Mutating a nanobody against holo-[acyl-carrier-protein] synthase

The target is holo-[acyl-carrier-protein] synthase from Microbacterium: MIIGIGVDMVDIERFEGQIARSPRLMERLFTAHERALPLRSLAARYAAKESLIKALGGSDGVRWQEIEVPRLGERNAPQFVITGDTAATLEARGIAHSHLSLSHDGGLALAYTILESA

The starting binder is a 116-residue nanobody: QVQLQESGGGLVQAGGSLRLSCAASGNILRFFLMGWYRQAPGKEREFVAGIVDTLTYYADSVKGRFTISRDNAKNTVYLQMNSLKPEDTAVYYCAARYANVIRNYWGQGTQVTVSS

Predicted complex (target, then binder):
Amino acid sequence: MIIGIGVDMVDIERFEGQIARSPRLMERLFTAHERALPLRSLAARYAAKESLIKALGGSDGVRWQEIEVPRLGERNAPQFVITGDTAATLEARGIAHSHLSLSHDGGLALAYTILESA
Amino acid sequence: QVQLQESGGGLVQAGGSLRLSCAASGNILRFFLMGWYRQAPGKEREFVAGIVDTLTYYADSVKGRFTISRDNAKNTVYLQMNSLKPEDTAVYYCAARYANVIRNYWGQGTQVTVSS
Repeated sequence: MIIGIGVDMVDIERFEGQIARSPRLMERLFTAHERALPLRSLAARYAAKESLIKALGGSDGVRWQEIEVPRLGERNAPQFVITGDTAATLEARGIAHSHLSLSHDGGLALAYTILESA
Repeated sequence: QVQLQESGGGLVQAGGSLRLSCAASGNILRFFLMGWYRQAPGKEREFVAGIVDTLTYYADSVKGRFTISRDNAKNTVYLQMNSLKPEDTAVYYCAARYANVIRNYWGQGTQVTVSS
């Protein structure tokens, strides 16, 4: 059963400007693995994490550093790696499955997240 | 059915090392994430380390001291624990999950005790 759906869309140029103006933002939003990616890929990861929070209905019990969308291969579907207290929060909420889709075109990055119960 | 069996726990002095092993009865390559959690007496189970493909993940409290690795041919995941501290004392659990799944399969646990 679907528990929640979240979508988020990020203007890539605006996102790049935010990162440039706030050096600590990169470290707050992204894991070390993610920070090695190009900025447009990071914009998609930001959208992914925002879409997850929207699907949850808020950020209570969610730590950004415990959410990662790694690059695992050119054709692999994107997936969340969720660890620590954040994983425990999702499990306590009865969430059994998470699904993520990313797209970017026309200077925008978009992410959809679906959360399901068992 | 997939079963996870930990081994390698024990008693060690502070500053010492231990290597934990987790053998899987099923095909380890079907899991998206494998890793280690620990639970100290009176505390919640907490994440320690994980591996997805070639990427490794560590809790801040163990980063630089612990190393996770995987041997796909042996269907086994390892946790090398160096510079152990009394606060590392816990039952260590092997964990695995499939792609898009939040819940883990869990091992039985292995006790690690670090004396000062």

Residues are numbered sequentially along each chain, without an antibody numbering scheme. All structures and binding outcomes here are computed predictions, not measurements.

The site spans the target's loop residues from Glu68 to Thr83, with the helical His33 on one side and a strand around Ala96 to Ser98 on the other. The nanobody's second binding loop, CDR2, meets target His33, Glu68, Pro70, Leu72 and Val81. CDR3 pairs its backbone with the strand and reaches Leu90 and Glu91 on a target helix. Binder Phe32 in CDR1 and Phe47 in the framework rest on the target's loops. Every mutation is in the binder, and each variant is built on and compared with the incumbent, the best design so far.

The first variant combines L29S in CDR1 with T54D and L55Y in CDR2. Leu29 and Thr54 have no lasting target contact, while Leu55 lies against target His33 and Pro70. Predicted binding is stronger, and all three mutations are carried forward. Tyr55 keeps both partners and reaches target Leu72, plausibly because its ring covers more surface. Binder Phe32 lets go, while binder Phe31 meets target Gly73, Tyr57 meets target Thr83, and Asp60 forms a salt bridge with target Arg63. This variant alone cannot assign the credit.

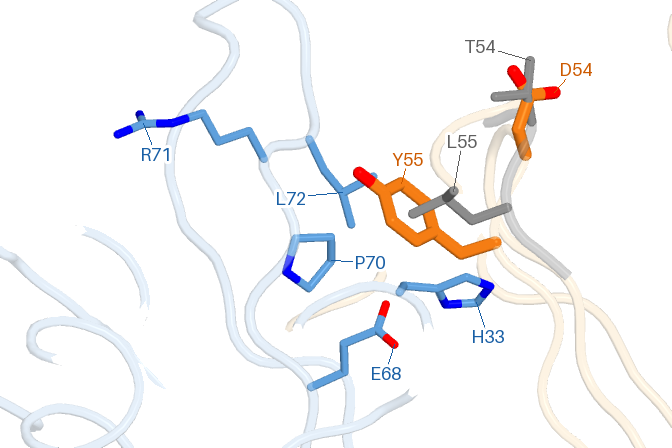
L55Y and T54D near target His33, Pro70 and Leu72, with old side chains in gray, new ones in orange and target residues in blue. Each close-up shows one of several predicted models, with close polar atoms joined by dashes; the text counts only contacts that most of the models share.

T56N changes a CDR2 threonine that only grazes target His33. Predicted affinity is about the same, and the incumbent stays. Asn56 is just as peripheral, which suggests that either small polar residue serves. The salt bridge from binder Asp60 disappears at no evident cost.

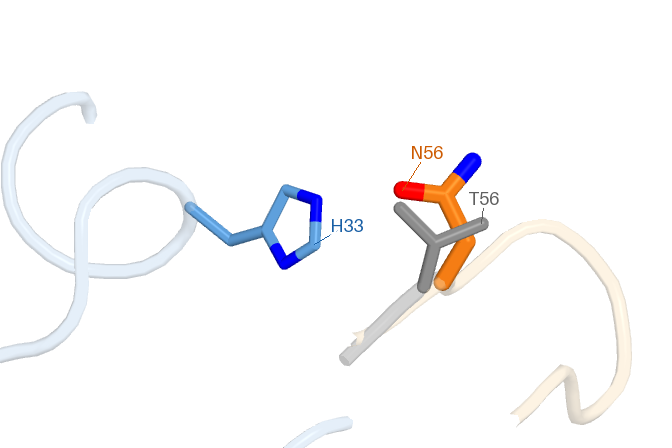
T56N beside target His33.

T56N is next combined with N100V and I102V in CDR3. Asn100 hydrogen-bonds to the backbone of target Ser98 through both its backbone and its side chain. Ile102 pairs its backbone with target Ala96 and nestles among Leu90, Glu91 and Ile95. Predicted binding is much weaker, and no reliable pose emerges. Since T56N alone is neutral, suspicion falls on the valines, one lacking an amide and the other shortening a hydrophobic side chain, but their effects cannot be separated.

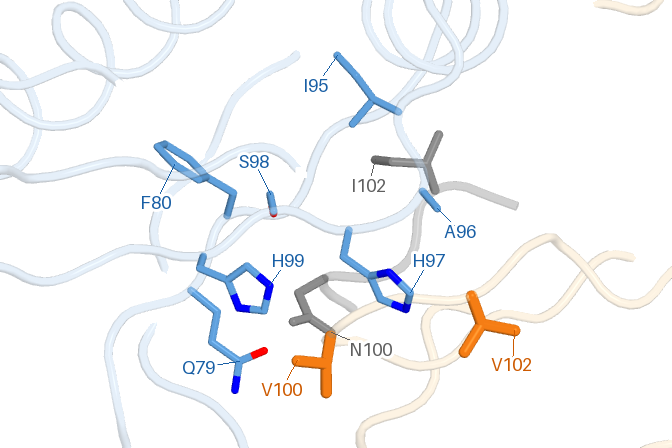
I102V and N100V laid onto the earlier pose, near target Ile95, Ala96 and Ser98.

Another variant carries L33I, Y55S and Y98A. Binder Leu33 touches target Val81, Tyr55 covers target His33, Pro70 and Leu72, and Tyr98 brushes target Gln79. Together the mutations are predicted to destabilize the complex greatly. The binder's placement is uncertain, so no new contacts can be read. Removing two rings and reshaping a leucine may cost too much packing.

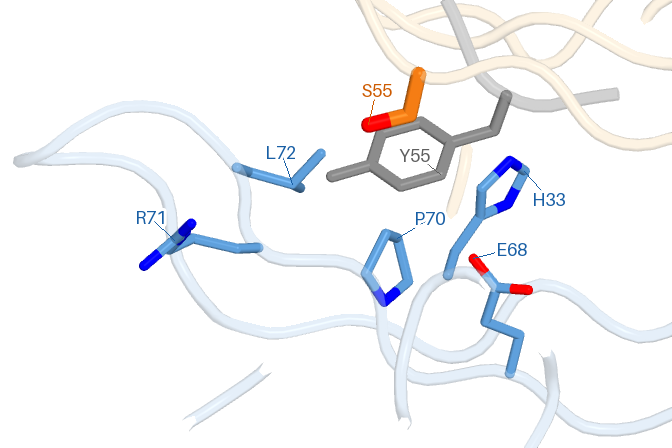
Y55S near target His33, Pro70 and Leu72.

Y55L puts the original leucine in place of the tyrosine on target His33, Pro70 and Leu72. Predicted affinity decreases. Leu55 holds Pro70 and Leu72 but leaves His33 to binder Thr56 and Tyr57, and the binder's Asp60 salt bridge is lost. This isolates a benefit of tyrosine, probably its ability to span the whole patch.

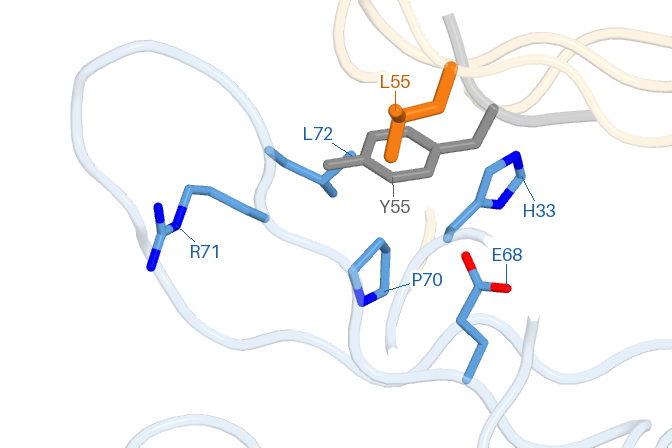
Y55L with target His33, Pro70 and Leu72.

F31S replaces the CDR1 phenylalanine lying on target Gly73 and Glu74. Predicted binding is far weaker, with no dependable pose. Glycine leaves its backbone accessible to a flat ring, and a small polar serine probably cannot supply that cover.

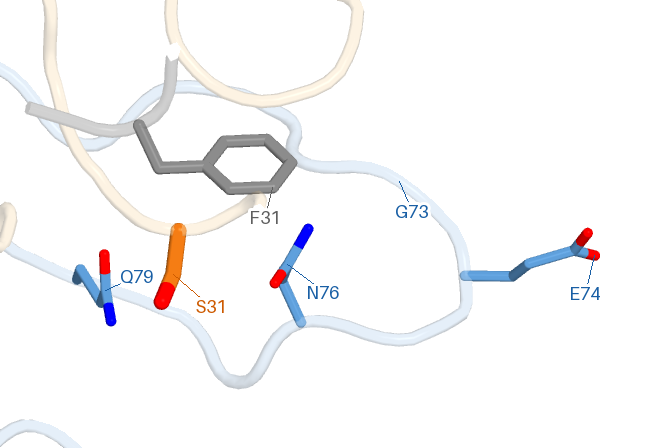
F31S near target Gly73 and Glu74.

Y55R exchanges the ring on target His33, Pro70 and Leu72 for a long, positively charged side chain. Predicted affinity drops sharply. The binder has no clear placement, and a flexible, charged group seems a poor partner for proline and leucine.

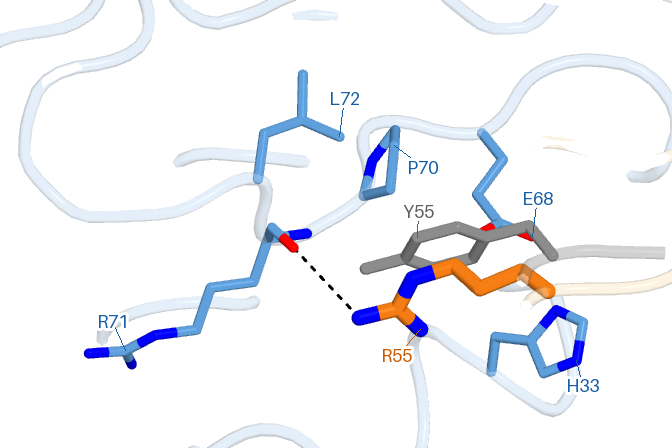
Y55R amid target His33, Glu68, Pro70 and Leu72.

Y55N offers the same patch a short, neutral amide. It is predicted to destabilize the complex severely, leaving the pose unresolved. Charge therefore seems not to be the only difficulty at this position, since asparagine has none but still lacks a broad nonpolar surface.

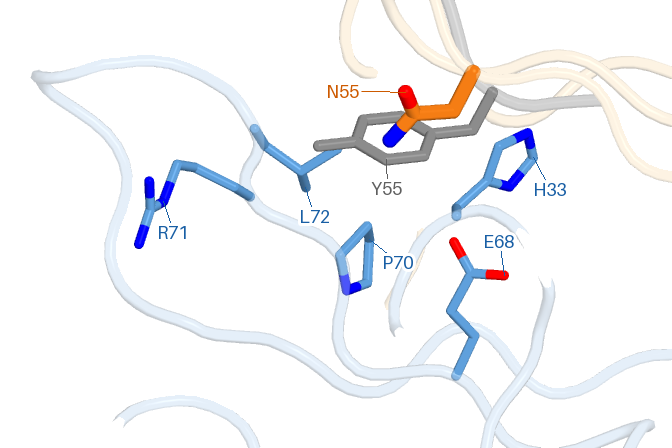
Y55N beside target His33, Pro70 and Leu72.

Y57N alters a nearby CDR2 tyrosine, which hydrogen-bonds to target Glu68 and rests on Val81 and Thr83. Predicted binding is much weaker. The pose shifts, and Asn57 instead touches and hydrogen-bonds to target His33. Binder Phe31 loses target Gly73, and Phe47 loses target Thr83 and Gly84. New packing by binder Phe32 and a salt bridge from binder Asp53 to target Arg75 do not compensate. The tyrosine's ring and hydroxyl may together help set the binder's orientation.

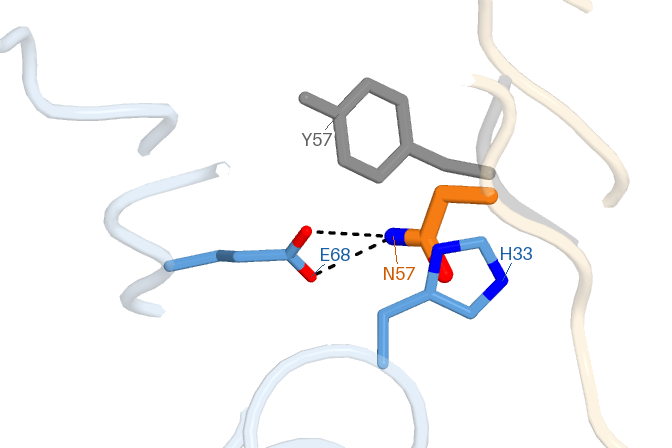
Y57N near target His33 and Glu68, with the old binder laid onto the new pose.

Y55K substitutes lysine for the tyrosine covering target His33, Pro70 and Leu72. The result is a large decrease in predicted affinity, without a trustworthy pose. Target Glu68 is nearby, but any attraction to it apparently cannot replace the ring's packing.

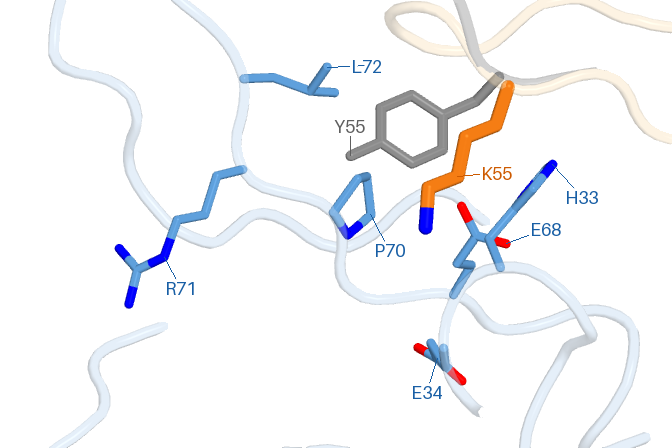
Y55K laid onto the earlier pose, near target His33, Glu34, Glu68 and Pro70.

A99Y enlarges a CDR3 alanine that only skims target Leu72, Gln79, Phe80 and Val81. Predicted binding is much stronger, and this variant becomes the incumbent. Tyr99 settles against Leu72 and Gln79. Binder Asp53 also reaches target Leu72, and binder Tyr55 gains a hydrogen bond to the backbone of target Arg71. The likely explanation is that the ring fills space that alanine leaves empty.

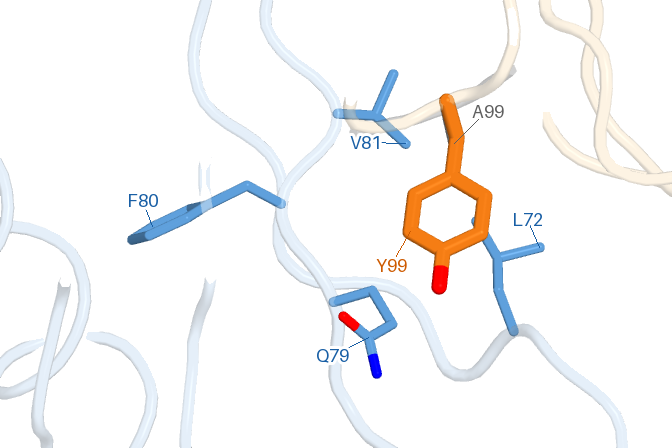
A99Y with target Leu72, Gln79, Phe80 and Val81.

Y55R, Y57W and Y99G together replace the tyrosines on three target patches: His33, Pro70 and Leu72; Glu68, Val81 and Thr83; and Leu72 and Gln79. Predicted affinity falls steeply, and the binder cannot be placed reliably. Y55R is already damaging alone, and glycine removes a helpful ring, so little can be concluded about tryptophan at position 57.

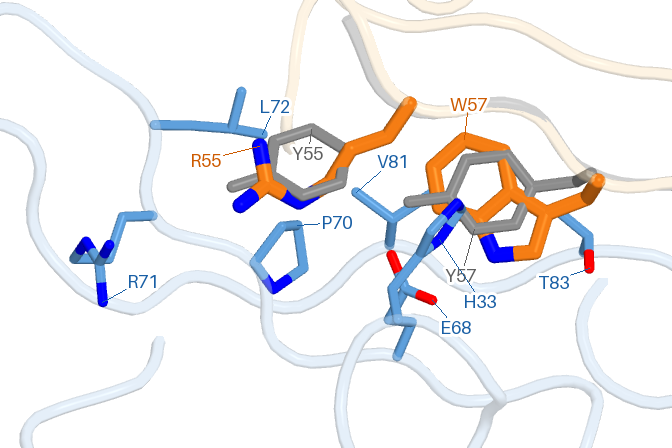
Y57W and Y55R laid onto the earlier pose, near target His33, Glu68, Pro70 and Val81.

L33F enlarges the CDR1 leucine that touches target Val81. The mutation is predicted to destabilize the complex greatly. With no credible pose to inspect, crowding is only a guess, but a rigid ring may not fit where leucine already reaches the target.

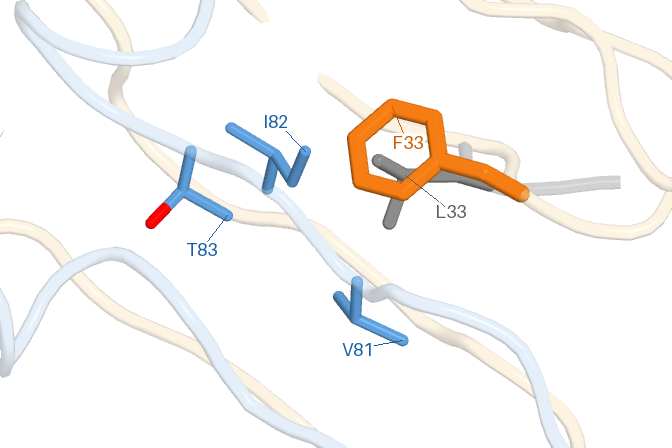
L33F near target Val81, Ile82 and Thr83.

I102M changes the CDR3 residue seated among target Leu90, Glu91, Ile95 and Ala96. Predicted affinity increases, and Met102 joins the incumbent. It keeps the same neighbors and the backbone hydrogen bond to Ala96, while binder Phe31 takes over from Asp53 on target Leu72. The local contacts do not explain the gain, though an unbranched, flexible side chain may fit more comfortably.

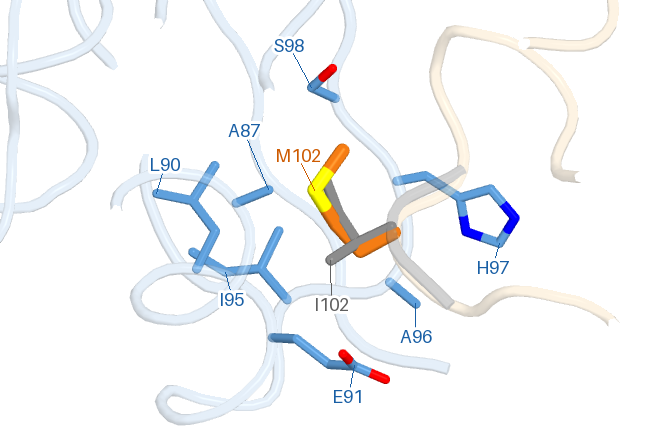
I102M among target Leu90, Glu91, Ile95 and Ala96.

N100L replaces the asparagine whose side chain and backbone both bond to the backbone of target Ser98. Predicted binding is far weaker. Leu100 keeps the backbone pairing and touches target Gln79, but cannot make the side-chain hydrogen bond. Packing also changes elsewhere, with binder Tyr55 losing target Leu72. The amide's bond appears to be worth more here than added hydrophobic surface.

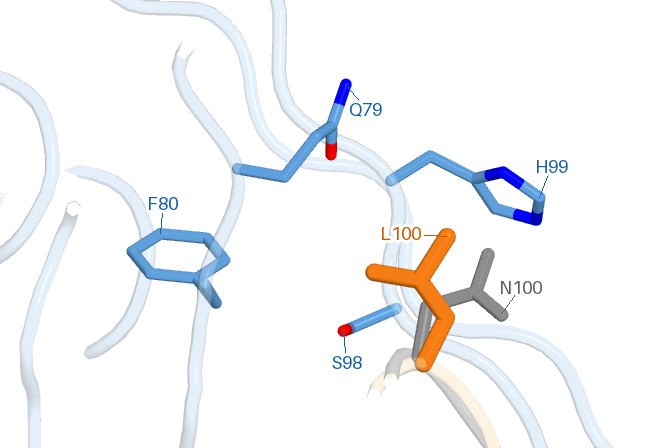
N100L beside target Gln79, Ser98 and His99.

Y55S, now on its own, removes the ring from target His33, Pro70 and Leu72. Predicted affinity decreases greatly. Ser55 makes no persistent contact and the pose shifts, with binder Phe31 leaving target Leu72, Gly73 and Glu74 as binder Phe32 moves onto target Pro70, Leu72 and Gln79. Serine is probably too small and polar to anchor CDR2.

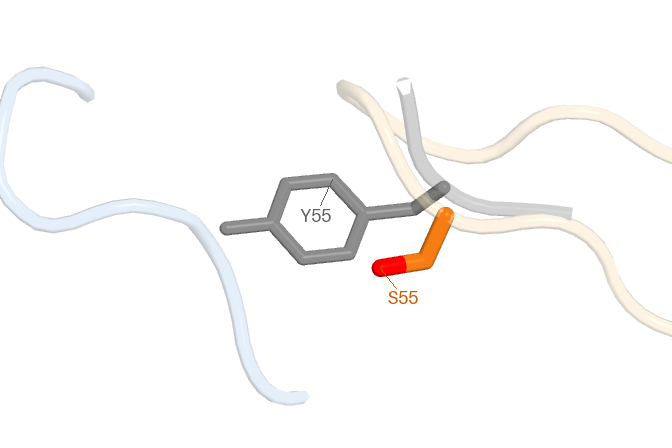
Y55S, with the old binder laid onto the new pose.

R97Q, Y99R and M102I arrive together in CDR3. Arg97 hydrogen-bonds to the backbone of target Ile82, Tyr99 now covers target Leu72, Gly73 and Gln79, and Met102 sits by target Leu90 and Ile95. This set is predicted to destabilize the complex strongly. Gln97 loses contact, while Arg99 hydrogen-bonds to target Gln79 and the Ala77 backbone. Ile102 keeps its backbone pairing but lies against target Leu90, His97 and Ser98, and binder Phe32 engages as Phe31 lets go. The new polar bonds seem not to repay these losses, although no single mutation can take the blame.

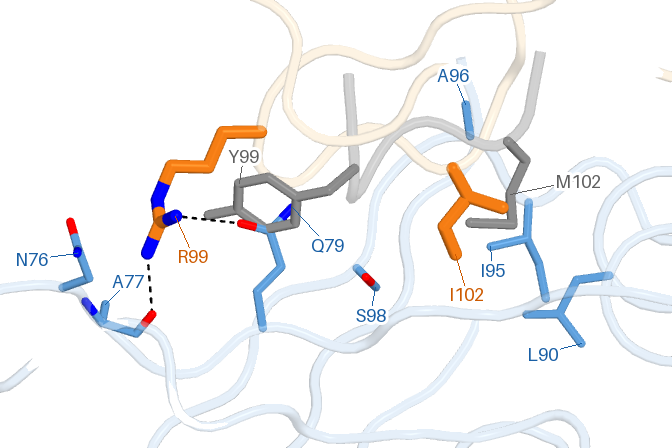
M102I and Y99R near target Ala77, Gln79, Leu90 and Ala96.

R103E reverses the charge of a CDR3 arginine that has only marginal contact with target Glu91 in the incumbent. Predicted binding is essentially unchanged, so Arg103 stays. Glu103 likewise just brushes Glu91. Although the starting design has a salt bridge here, the side chain is probably exposed enough for its charge to matter little.

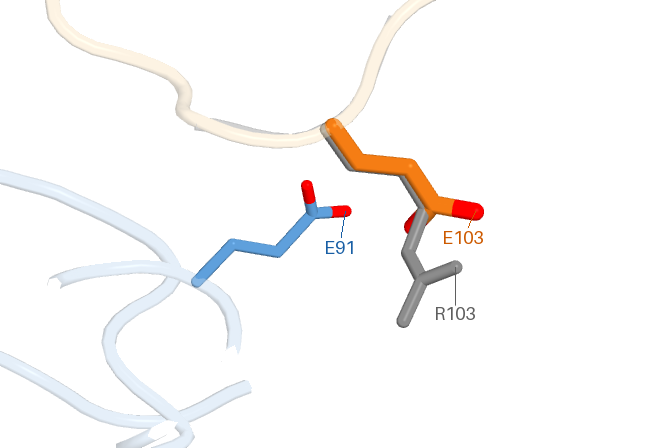
R103E beside target Glu91.

Y55E puts a negative charge in place of the ring on target His33, Pro70 and Leu72. Predicted binding is much weaker, and no well-defined pose results. Like the other charged or small polar replacements, glutamate probably packs poorly here, and repulsion from target Glu68 may add to the cost.

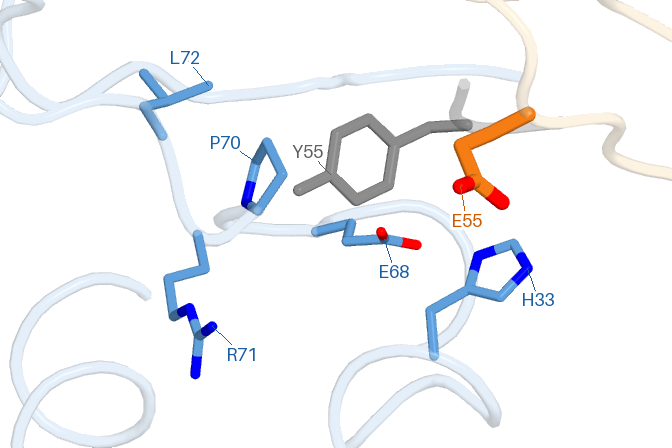
Y55E near target His33, Glu68, Pro70 and Leu72.

The best design overall is the I102M variant, which also carries L29S, T54D, L55Y and A99Y. Its predicted binding is much stronger than that of the starting nanobody, and its interface is modelled with confidence.

Its sequence is: QVQLQESGGGLVQAGGSLRLSCAASGNISRFFLMGWYRQAPGKEREFVAGIVDDYTYYADSVKGRFTISRDNAKNTVYLQMNSLKPEDTAVYYCAARYYNVMRNYWGQGTQVTVSS

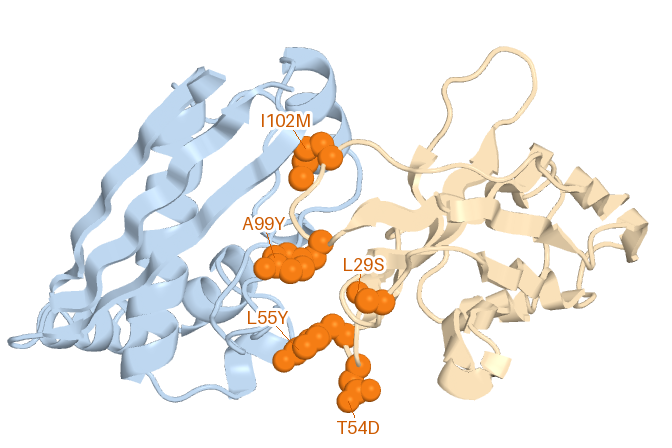
The whole final complex, with the target in pale blue, the binder in pale orange and side chains that differ from the start as orange spheres.

The predictions favor a binder that lays aromatic side chains across the target's loops. Binder Phe31 covers target Leu72 to Glu74, Tyr55 spans target His33, Pro70 and Leu72, Tyr57 bonds to target Glu68 while resting on Val81 and Thr83, and Tyr99 fills in by target Leu72 and Gln79. Along the target strand, they favor CDR3 backbone pairing, with asparagine at 100 for its extra bond to target Ser98 and methionine over isoleucine at 102. Binder Phe47, Val52, Arg97 and Val101 add contacts whose individual value is untested, while position 56 and the charge at 103 tolerate the changes tried.

The predictions disfavor charged or small polar residues at binder position 55, where even leucine falls short of tyrosine. They also argue against trading the rings at 31 or 57 for small polar groups, or the amide at 100 for a hydrophobic one. Added bulk is favored only where there seems to be room: a ring raises predicted affinity in place of binder Ala99 and lowers it in place of binder Leu33.